The binder covers a broad patch on a CENP-V/GFA domain-containing protein from Hypocreales. Strands bearing aromatic side chains form its middle, while the rim consists of largely polar loops and a short helical stretch containing cysteine. The 64-residue minibinder has two helices and lays the second across this surface, followed by a short tail. All structures and effects described here are computed, and none rests on a binding measurement.

Target sequence: MSTDSSNDLPDLPAPISQPELYDGSCHCGYLKYSASFSLSKHSSHLQKCNCSICRKAGYALLTPEPKSSFRIISPKAGVSALSDYTFHTKSMHHYFCPHCGVRGFLMASFPNGGEEITEVFVNAGTIDGKSDGSKMEELGKLKVKYINGKVEAWSDPPADSSYEGGLA

Starting binder: SEIIRIIKIIIKIIIAIILDIQIEQAKQKQKQNNTEEIKQKIKELKQALFKTMLSIIKSLDMHD

In silico complex, binder last:
């Protein structure tokens, strides 16, 4: 009977970029969450949109990778224990801490090919650090790219400069 | 203009319907012969539908 020598495979190449788990919170500590991001990836960037809600809320957004990595640690009741701002069709939920007012993340759910998909956009200002306690050097080095949401250019690639009506 | 905006949204809705139909057709072929080619096609169609649906939602929900 031969032993399975697959356990002695050559070391994998150093990963170019792997998602890492981060912790985030509001200011008062009521909201705590974790999510994975690939912040070391060359193409990683914060997104700022010039639509009025994003400008007024001060969002600099990151998308968890994978989407399923986003988890509310506390409050245990999850989003039902957070303040929830919606408007128009009420499809996009803007969750924020009911006590300190810090905006945590945006959430929308919709059907996609016979299954329900939930998309999350995290307000990067709420990220505290890596869950393993190591330094959060990558977040401070991220470039900012811009979305022209005011004209609904959702399919355009993010730009290097702000659009009219948006913040720098 | 608002008319042009509405037309663009309607076009995206039509595209989403077409993608949904193509996914269902591909799933029927998958039931007959579950090749790697059909698995990849379904994945690509679902990714395209995801982008289209998110764009529709943002246009309907986050417009000024």
């Amino acid at each position: 009977m031969s032993t399975d020598s697959s356990n002695d495979l050559p070391d994998l190449p150093a990963p170019i970029s792997q998602p890492e788990l981060y912790d985030g919170s509001c200011h008062c500590g009521y909201l705590k969450y974790s999510a994975s991001f690939s912040l070391s990836k060359h193409s990683s960037h914060l997104q700022k949109c010039n639509c009025s809600i994003c400008r007024k809320a001060g969002y600099a957004l990151l998308t968890p990778e994978p989407k399923s990595s986003f988890r509310i640690i506390s409050p245990k009741a999850g989003v039902s224990a957070l303040s929830d701002y919606t408007f128009h069709t009420k499809s996009m939920h803007h969750y924020f801490c009911p006590h300190c007012g810090v905006r945590g993340f945006l959430m929308a759910s919709f059907p996609n090919g016979g299954e329900e998909i939930t998309e999350v956009f995290v307000n990067a200002g709420t990220i505290d650090g890596k869950s393993d306690g190591s330094k959060m050097e990558e977040l401070g080095k991220l470039k900012v790219k811009y979305i022209n949401g005011k004209v609904e250019a959702w399919s355009d690639p993010p730009a290097d400069s702000s659009y009219e009506g948006g913040l720098a | 203009s608002e008319i042009i905006r509405i037309i663009k949204i309607i076009i995206k809705i039509i595209i989403a319907i077409i993608l949904d139909i193509q996914i269902e057709q591909a799933k029927q072929k998958q039931k007959q012969n579950n090749t790697e080619e059909i698995k990849q096609k379904i994945k690509e169609l679902k990714q395209a539908l995801f982008k289209t649906m998110l764009s529709i939602i943002k246009s309907l929900d986050m417009h000024d």

Each variant is built from and compared with the reference, the best design so far, which is initially the starting binder. Mutations always refer to the binder.

## Variant 1: the middle of helix 2

M53V/L54Y/I57A alters three residues that rest on target Phe110, with Leu54 also reaching target Phe121. The combination is computed to be strongly unfavorable, and no reliable binding pose emerges. Shrinking two side chains while enlarging the third probably spoils the fit around the target's aromatic rings.

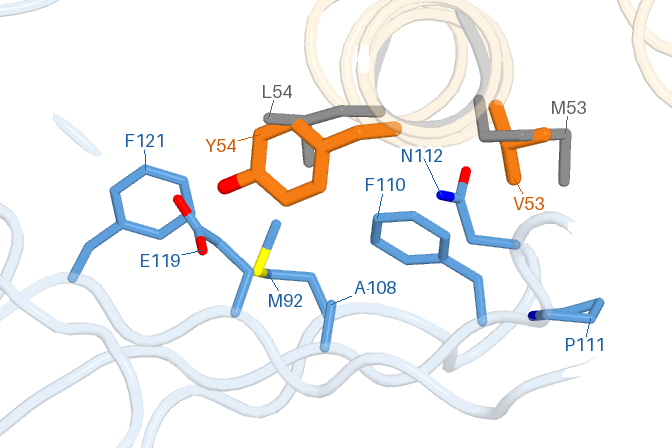
L54Y and M53V overlaid on the reference pose near target Phe110 and Phe121, with old side chains gray, new ones orange and target residues blue. Only one of the repeated predictions is pictured each time, with dashes for its possible hydrogen bonds; the text counts only contacts that most of the models share.

## Variant 2: positions 12, 57 and 58

In K12P/I57L/K58Y, the outgoing Lys12 grazes target Glu152, Ile57 contacts target Phe110, and Lys58 lies against target Trp154. Affinity is expected to fall sharply. Leu57 shifts to target Ser91 and Tyr58 adds target Met92, but hydrogen bonds to target Asn112 and Gly113 disappear. Proline may distort helix 1, so the result says little about tyrosine itself.

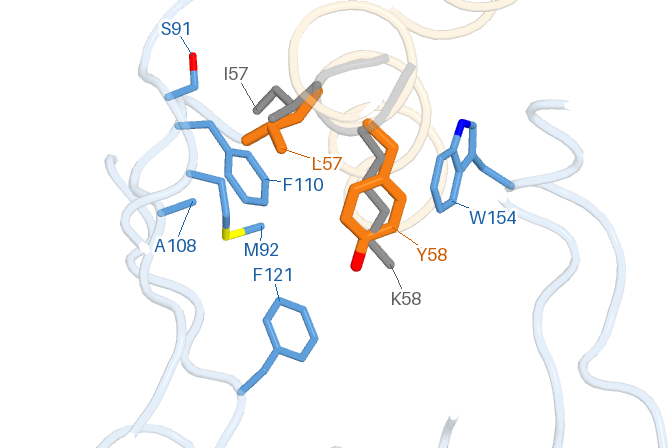
I57L and K58Y with target Ser91, Met92, Phe110 and Trp154.

## Variant 3: positions 5, 49 and 53

R5Q/L49Y/M53Y replaces Arg5, which forms a salt bridge with target Glu152, along with Leu49 and Met53, which contact target Asn112 and Phe110, respectively. A large reduction in affinity is predicted, and the binder cannot be placed with confidence. Either the lost charge pair or crowding by the tyrosines could be responsible.

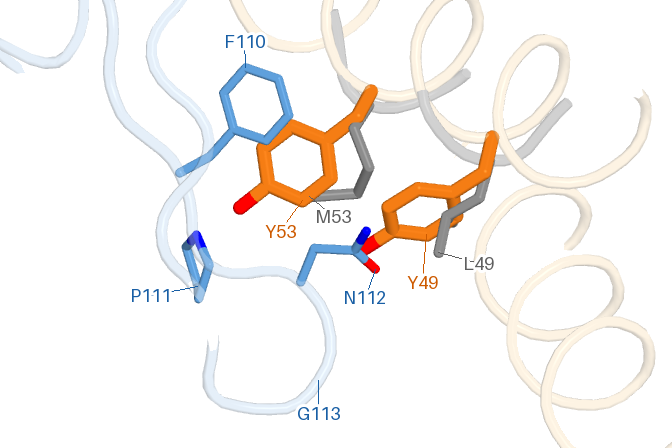
M53Y and L49Y beside target Phe110, Pro111, Asn112 and Gly113.

## Variant 4: one position on each helix

I23D/L54A changes Ile23, which touches target Gly113, and Leu54, which spans target Phe110 and Phe121. The pair is computed to be highly unfavorable and yields no dependable pose. Alanine is probably too short to cover the rings, although aspartate, poorly suited to helices, may contribute.

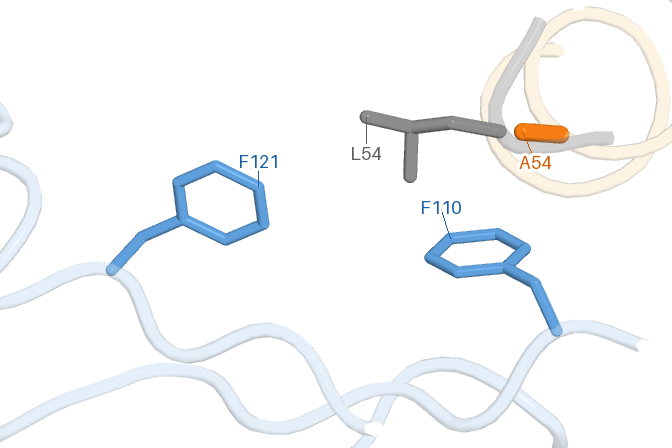
L54A with target Phe110 and Phe121.

## Variant 5: positions 20, 50 and 58

Before D20E/F50N/K58M, Asp20 only brushes target Gly113 and Lys58 contacts target Trp154. Phe50 lies against target Lys67, Phe110, Ile117 and Glu119, and its backbone bonds to target Asn112. These mutations are expected to enhance affinity, and all three enter the new reference.

Glu20 reaches far enough to hydrogen-bond to the backbone of target Gly113. Asn50 keeps contact with target Phe110 and hydrogen-bonds to target Glu119, while Met58 packs against target Met92, Phe121 and Trp154. A plausible reading is that a polar amide suits the charged edge and an uncharged chain suits the hydrophobic center, though the contributions cannot be separated.

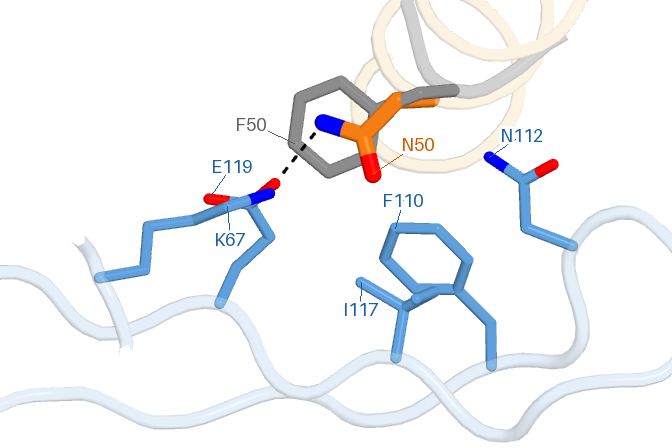
F50N among target Lys67, Phe110, Asn112, Ile117 and Glu119.

## Variant 6: helix 1 and the terminus

K12Y/E20K/D64E affects Lys12, which skims target Glu152, and the hydrogen bonds from Glu20 to target Gly113 and from Asp64 to target Ser52. The computed effect is markedly unfavorable. Tyr12 gains a bond to target Ser155, and Glu64 retains target Ser52 while adding target Cys51 and Lys150. Lys20, however, finds no stable partner, and binder Lys27 and Lys46 release target Gly113 and Asn112. The charge reversal may loosen this end of the interface.

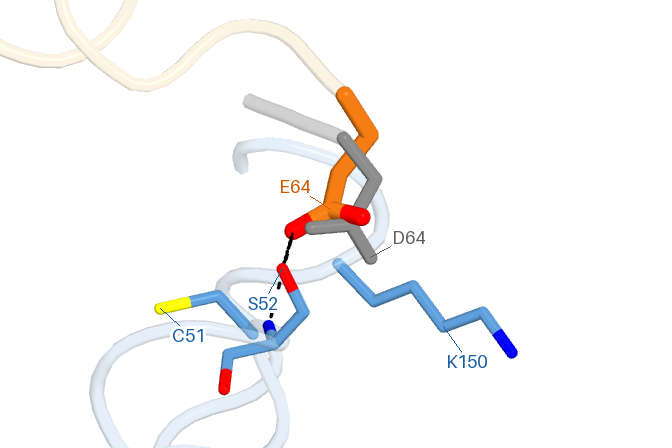
D64E with target Cys51, Ser52 and Lys150.

## Variant 7: positions 49 and 58

L49A/M58I substitutes Leu49, which leans on target Asn112, and Met58, which spans target Met92, Phe121 and Trp154. This is expected to reduce affinity greatly. Ala49 scarcely reaches its partner, Ile58 keeps only target Trp154, and binder Asn50 loses its bond to target Glu119. Both replacements seem to lack reach, and a new salt bridge between binder Lys46 and target Glu115 does not compensate.

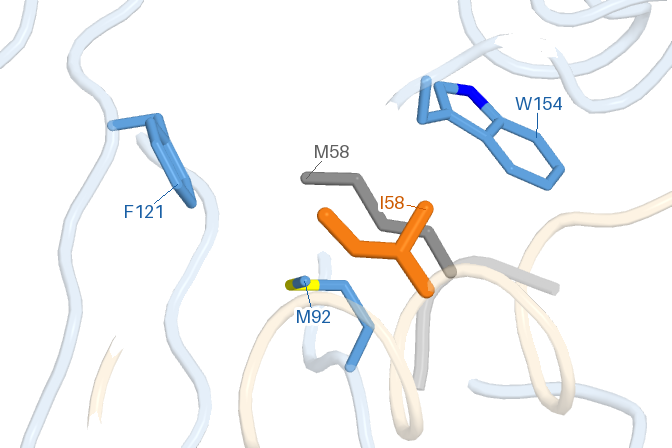
M58I with target Met92, Phe121 and Trp154.

## Variant 8: along helix 2

L54S/M58I/D61Q changes Leu54 and Met58, neighbors on target Phe121, together with Asp61, which hydrogen-bonds to the target backbone from Thr89 through Met92 and to the Thr89 side chain. The variant is computed to be very unfavorable, with no trustworthy pose. Serine probably leaves hydrophobic surface uncovered, and the longer, neutral glutamine may fit the loop less well than a compact carboxylate.

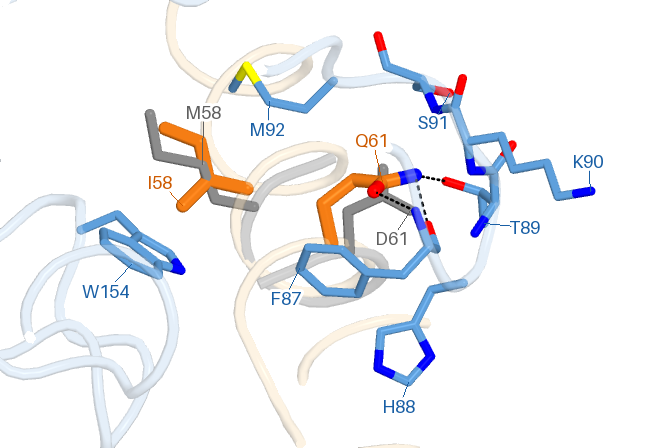
D61Q and M58I near the target's Phe87–Met92 loop and Trp154.

## Variant 9: positions 53, 61 and 64

With M53L/D61L/D64E, the affected contacts are Met53 on target Phe110, Asp61 in the target's Thr89–Met92 loop, and Asp64 on target Ser52. Predicted affinity drops steeply, and the binding geometry becomes uncertain. The other changes are conservative, so suspicion falls on Leu61, whose side chain cannot accept hydrogen bonds.

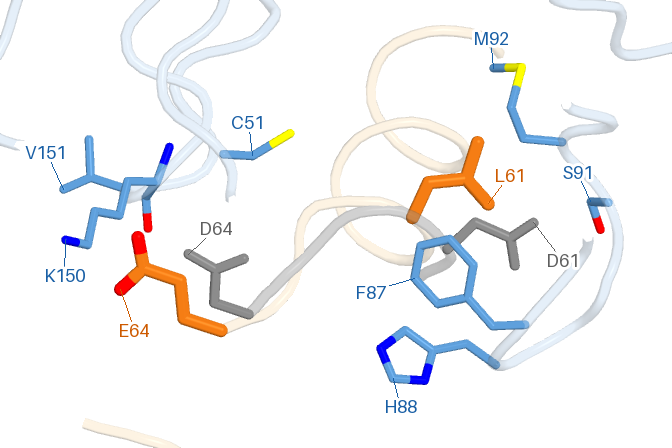
D61L and D64E overlaid on the reference pose near target Cys51, Ser91, Met92 and Lys150.

## Variant 10: the ends of the interface

E20L/L49A/D64A exchanges residues that engage target Gly113, Asn112 and Ser52, respectively. It is expected to reduce affinity substantially. Leu20 settles against target Asn112, but Ala49 hardly touches that residue and Ala64 has no persistent contact. Losing polar attachments at both ends probably matters, as may the shortening at position 49, shared with variant 7.

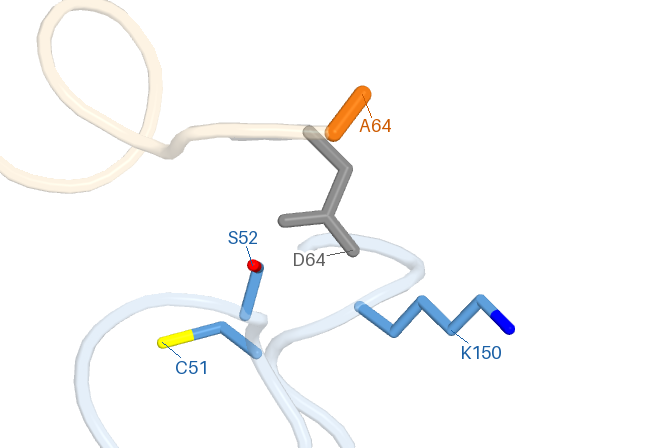
D64A with target Cys51, Ser52 and Lys150.

## Variant 11: positions 50, 61 and 62

N50A/D61F/M62I replaces Asn50, bonded to target Glu119; Asp61, bonded to the target's Thr89–Met92 loop; and Met62, resting on target Met92 and Trp154. The calculation is strongly unfavorable and gives no convincing pose. Every replacement of Asp61 so far has ended this way, which suggests an anchoring role, although other mutations always accompany it.

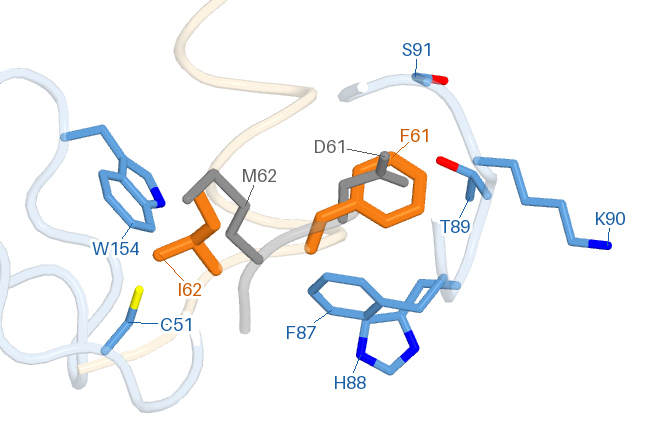
D61F and M62I overlaid on the reference pose near target His88, Thr89, Ser91 and Trp154.

## Variant 12: positions 20, 55 and 58

E20L/S55T/M58I involves Glu20, bonded to target Gly113; Ser55, at the fringe of target Trp154 and Ser155; and Met58, set among target Met92, Phe121 and Trp154. Affinity is expected to decline. Leu20 and Thr55 make only glancing contacts, and Ile58 again retains just target Trp154, consistent with an early-branching side chain filling this site poorly. The milder loss than in variant 7 hints that L49A carries its own cost.

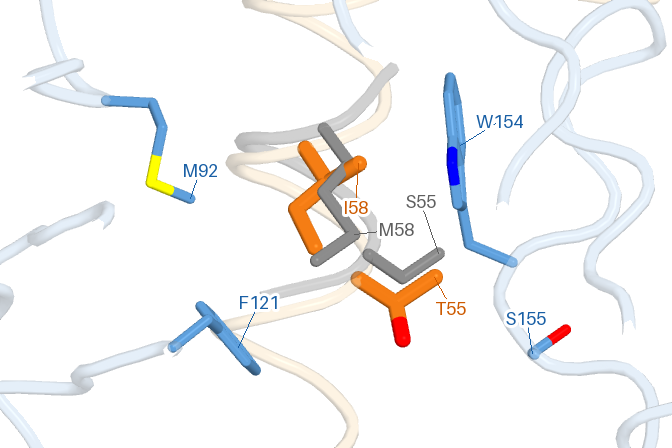
M58I and S55T with target Met92, Phe121, Trp154 and Ser155.

## Variant 13: positions 20 and 59

E20F/S59F puts phenylalanine in place of Glu20, which bonds to target Gly113, and Ser59, which bonds to target Glu152 and Trp154. The exchange is computed to be unfavorable. Phe20 has no lasting target contact, while Phe59 packs against the serine's former partners. Added bulk apparently does not repay the lost hydrogen bonds.

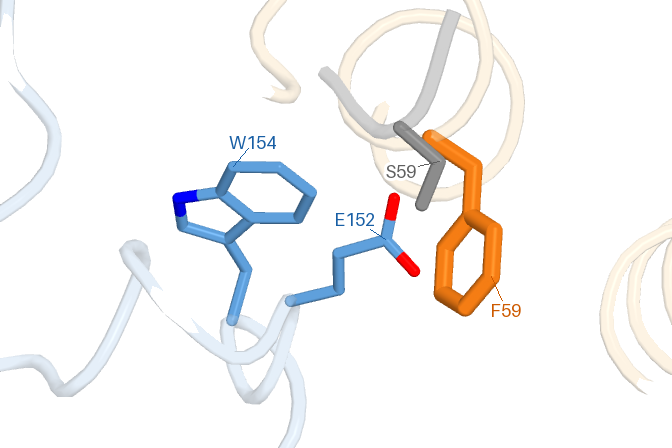
S59F with target Glu152 and Trp154.

## Variant 14: positions 58 and 62

M58F/M62F replaces two methionines that both contact target Met92 and Trp154, with Met58 also touching target Phe121. The pair is expected to enhance affinity, and this variant becomes the reference.

Phe58 preserves the methionine's partners, while Phe62 extends its contacts to target Cys51, Ile53, Cys54 and His94. The rings probably fill this largely nonpolar recess more completely than flexible chains do. The new contacts point to Phe62, but neither mutation is tested alone.

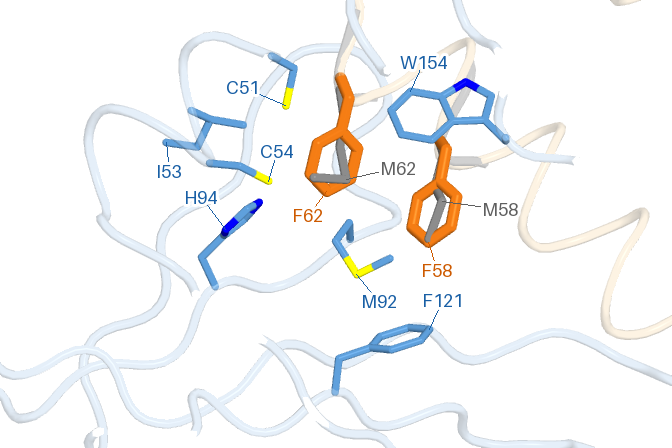
M62F and M58F among target Cys51, Ile53, Cys54, Met92, His94, Phe121 and Trp154.

## Variant 15: positions 54 and 62

L54G/F62M changes Leu54, which covers target Phe110, Glu119 and Phe121, and Phe62, which occupies the recess between target Cys51 and Trp154. A severe loss of affinity is predicted. Gly54 makes no sustained contact, Met62 keeps only target Met92, His94 and Trp154, and distant bonds to target Asn112 and Gly113 vanish. Since earlier references accommodate Met62, the likelier main cause is glycine, which removes packing and tends to destabilize helices.

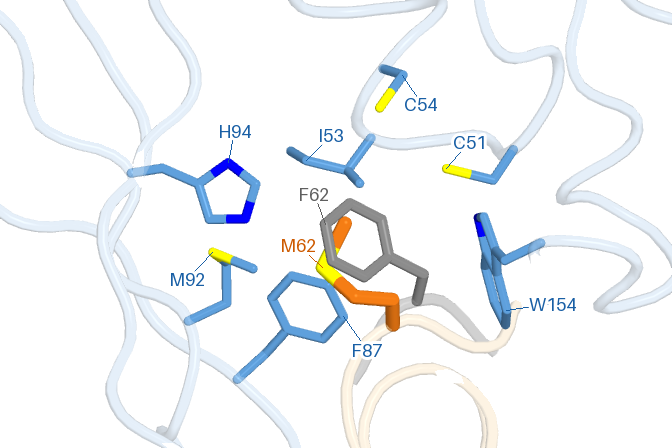
F62M with target Cys51, Ile53, Cys54, Met92, His94 and Trp154.

## Variant 16: positions 53 and 60

M53E/L60R introduces charges where Met53 meets target Phe110 and Leu60 meets target Thr89. The result is computed to be strongly unfavorable. Both new residues keep those partners, so their own contacts do not explain the loss. A carboxylate beside a phenyl ring may be costly, and binder Ser59 also loses its bonds to target Glu152 and Trp154.

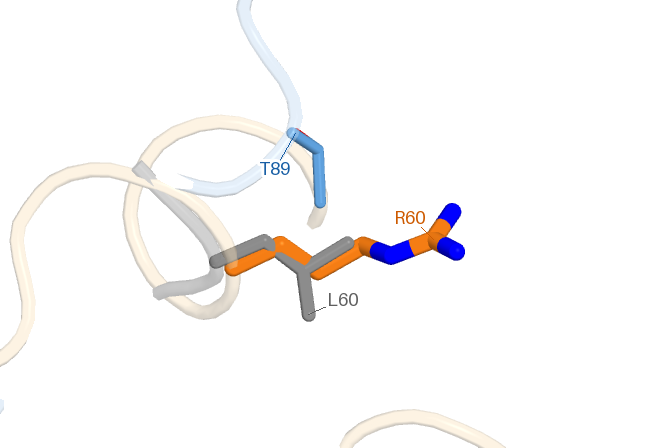
L60R with target Thr89.

## Variant 17: positions 50, 58 and 62

N50T/F58M/F62Y alters Asn50, bonded to target Asn112 and Glu119, and the two phenylalanines that share target Met92 and Trp154. Together they are expected to reduce affinity. Thr50 keeps the bond to target Asn112 but merely packs against target Glu119. Met58 retains only target Trp154, and Tyr62 only target Cys51. Methionine fits position 58 in an earlier reference, so the tyrosine hydroxyl may be what displaces this end of the helix.

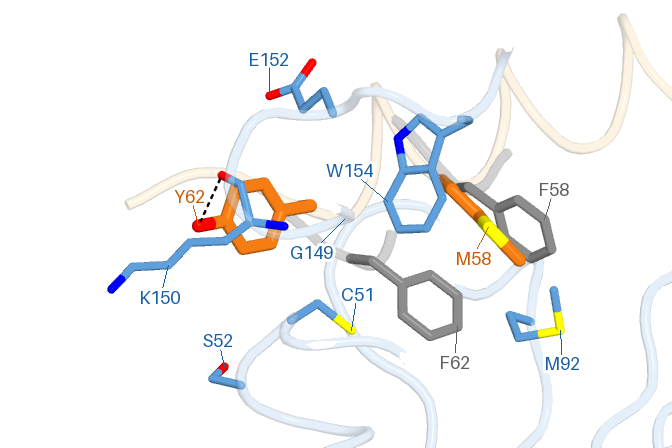
F62Y and F58M near target Cys51, Met92, Lys150 and Trp154.

## The resulting design and the target's preferences

The best design overall is variant 14, carrying D20E/F50N/K58F/M62F relative to the start. Its interface is modelled with confidence, and its expected affinity is far higher than that of the starting binder.

Final binder: SEIIRIIKIIIKIIIAIILEIQIEQAKQKQKQNNTEEIKQKIKELKQALNKTMLSIIFSLDFHD

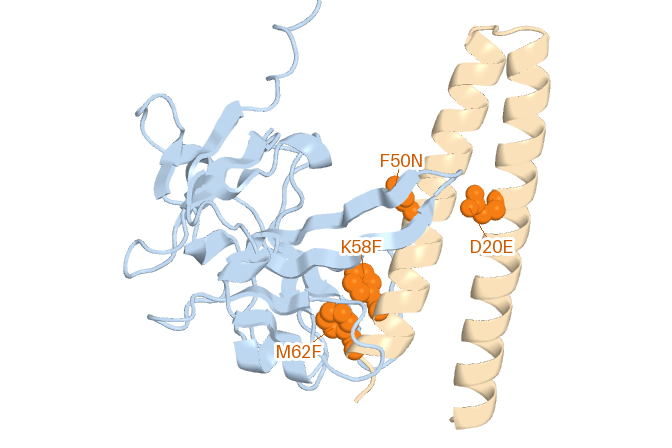
The final complex, with the target pale blue, the binder pale orange and side chains that differ from the start shown as orange spheres.

The predictions favor a continuous hydrophobic face on helix 2. Binder Met53, Leu54 and Ile57 cover target Phe110, Phe58 sits among target Met92, Phe121 and Trp154, and Phe62 extends toward target Cys51 and His94.

Around this face, they favor polar side chains of suitable length: Asp61 for the target's Thr89–Met92 loop, Asn50 for target Asn112 and Glu119, Ser59 for target Glu152 and Trp154, Glu20 for target Gly113, and Asp64 for target Ser52. Binder Arg5 and Leu49 add a salt bridge and packing at the edges.

Because mutations always come in groups, each preference remains an inference. The predictions argue against shrinking Leu49 or Leu54, placing charge at position 53, using isoleucine at 58 or tyrosine at 62, and putting proline or glycine within the helices. They also disfavor trading the rim's hydrogen bonds for hydrophobic bulk, particularly at binder Asp61.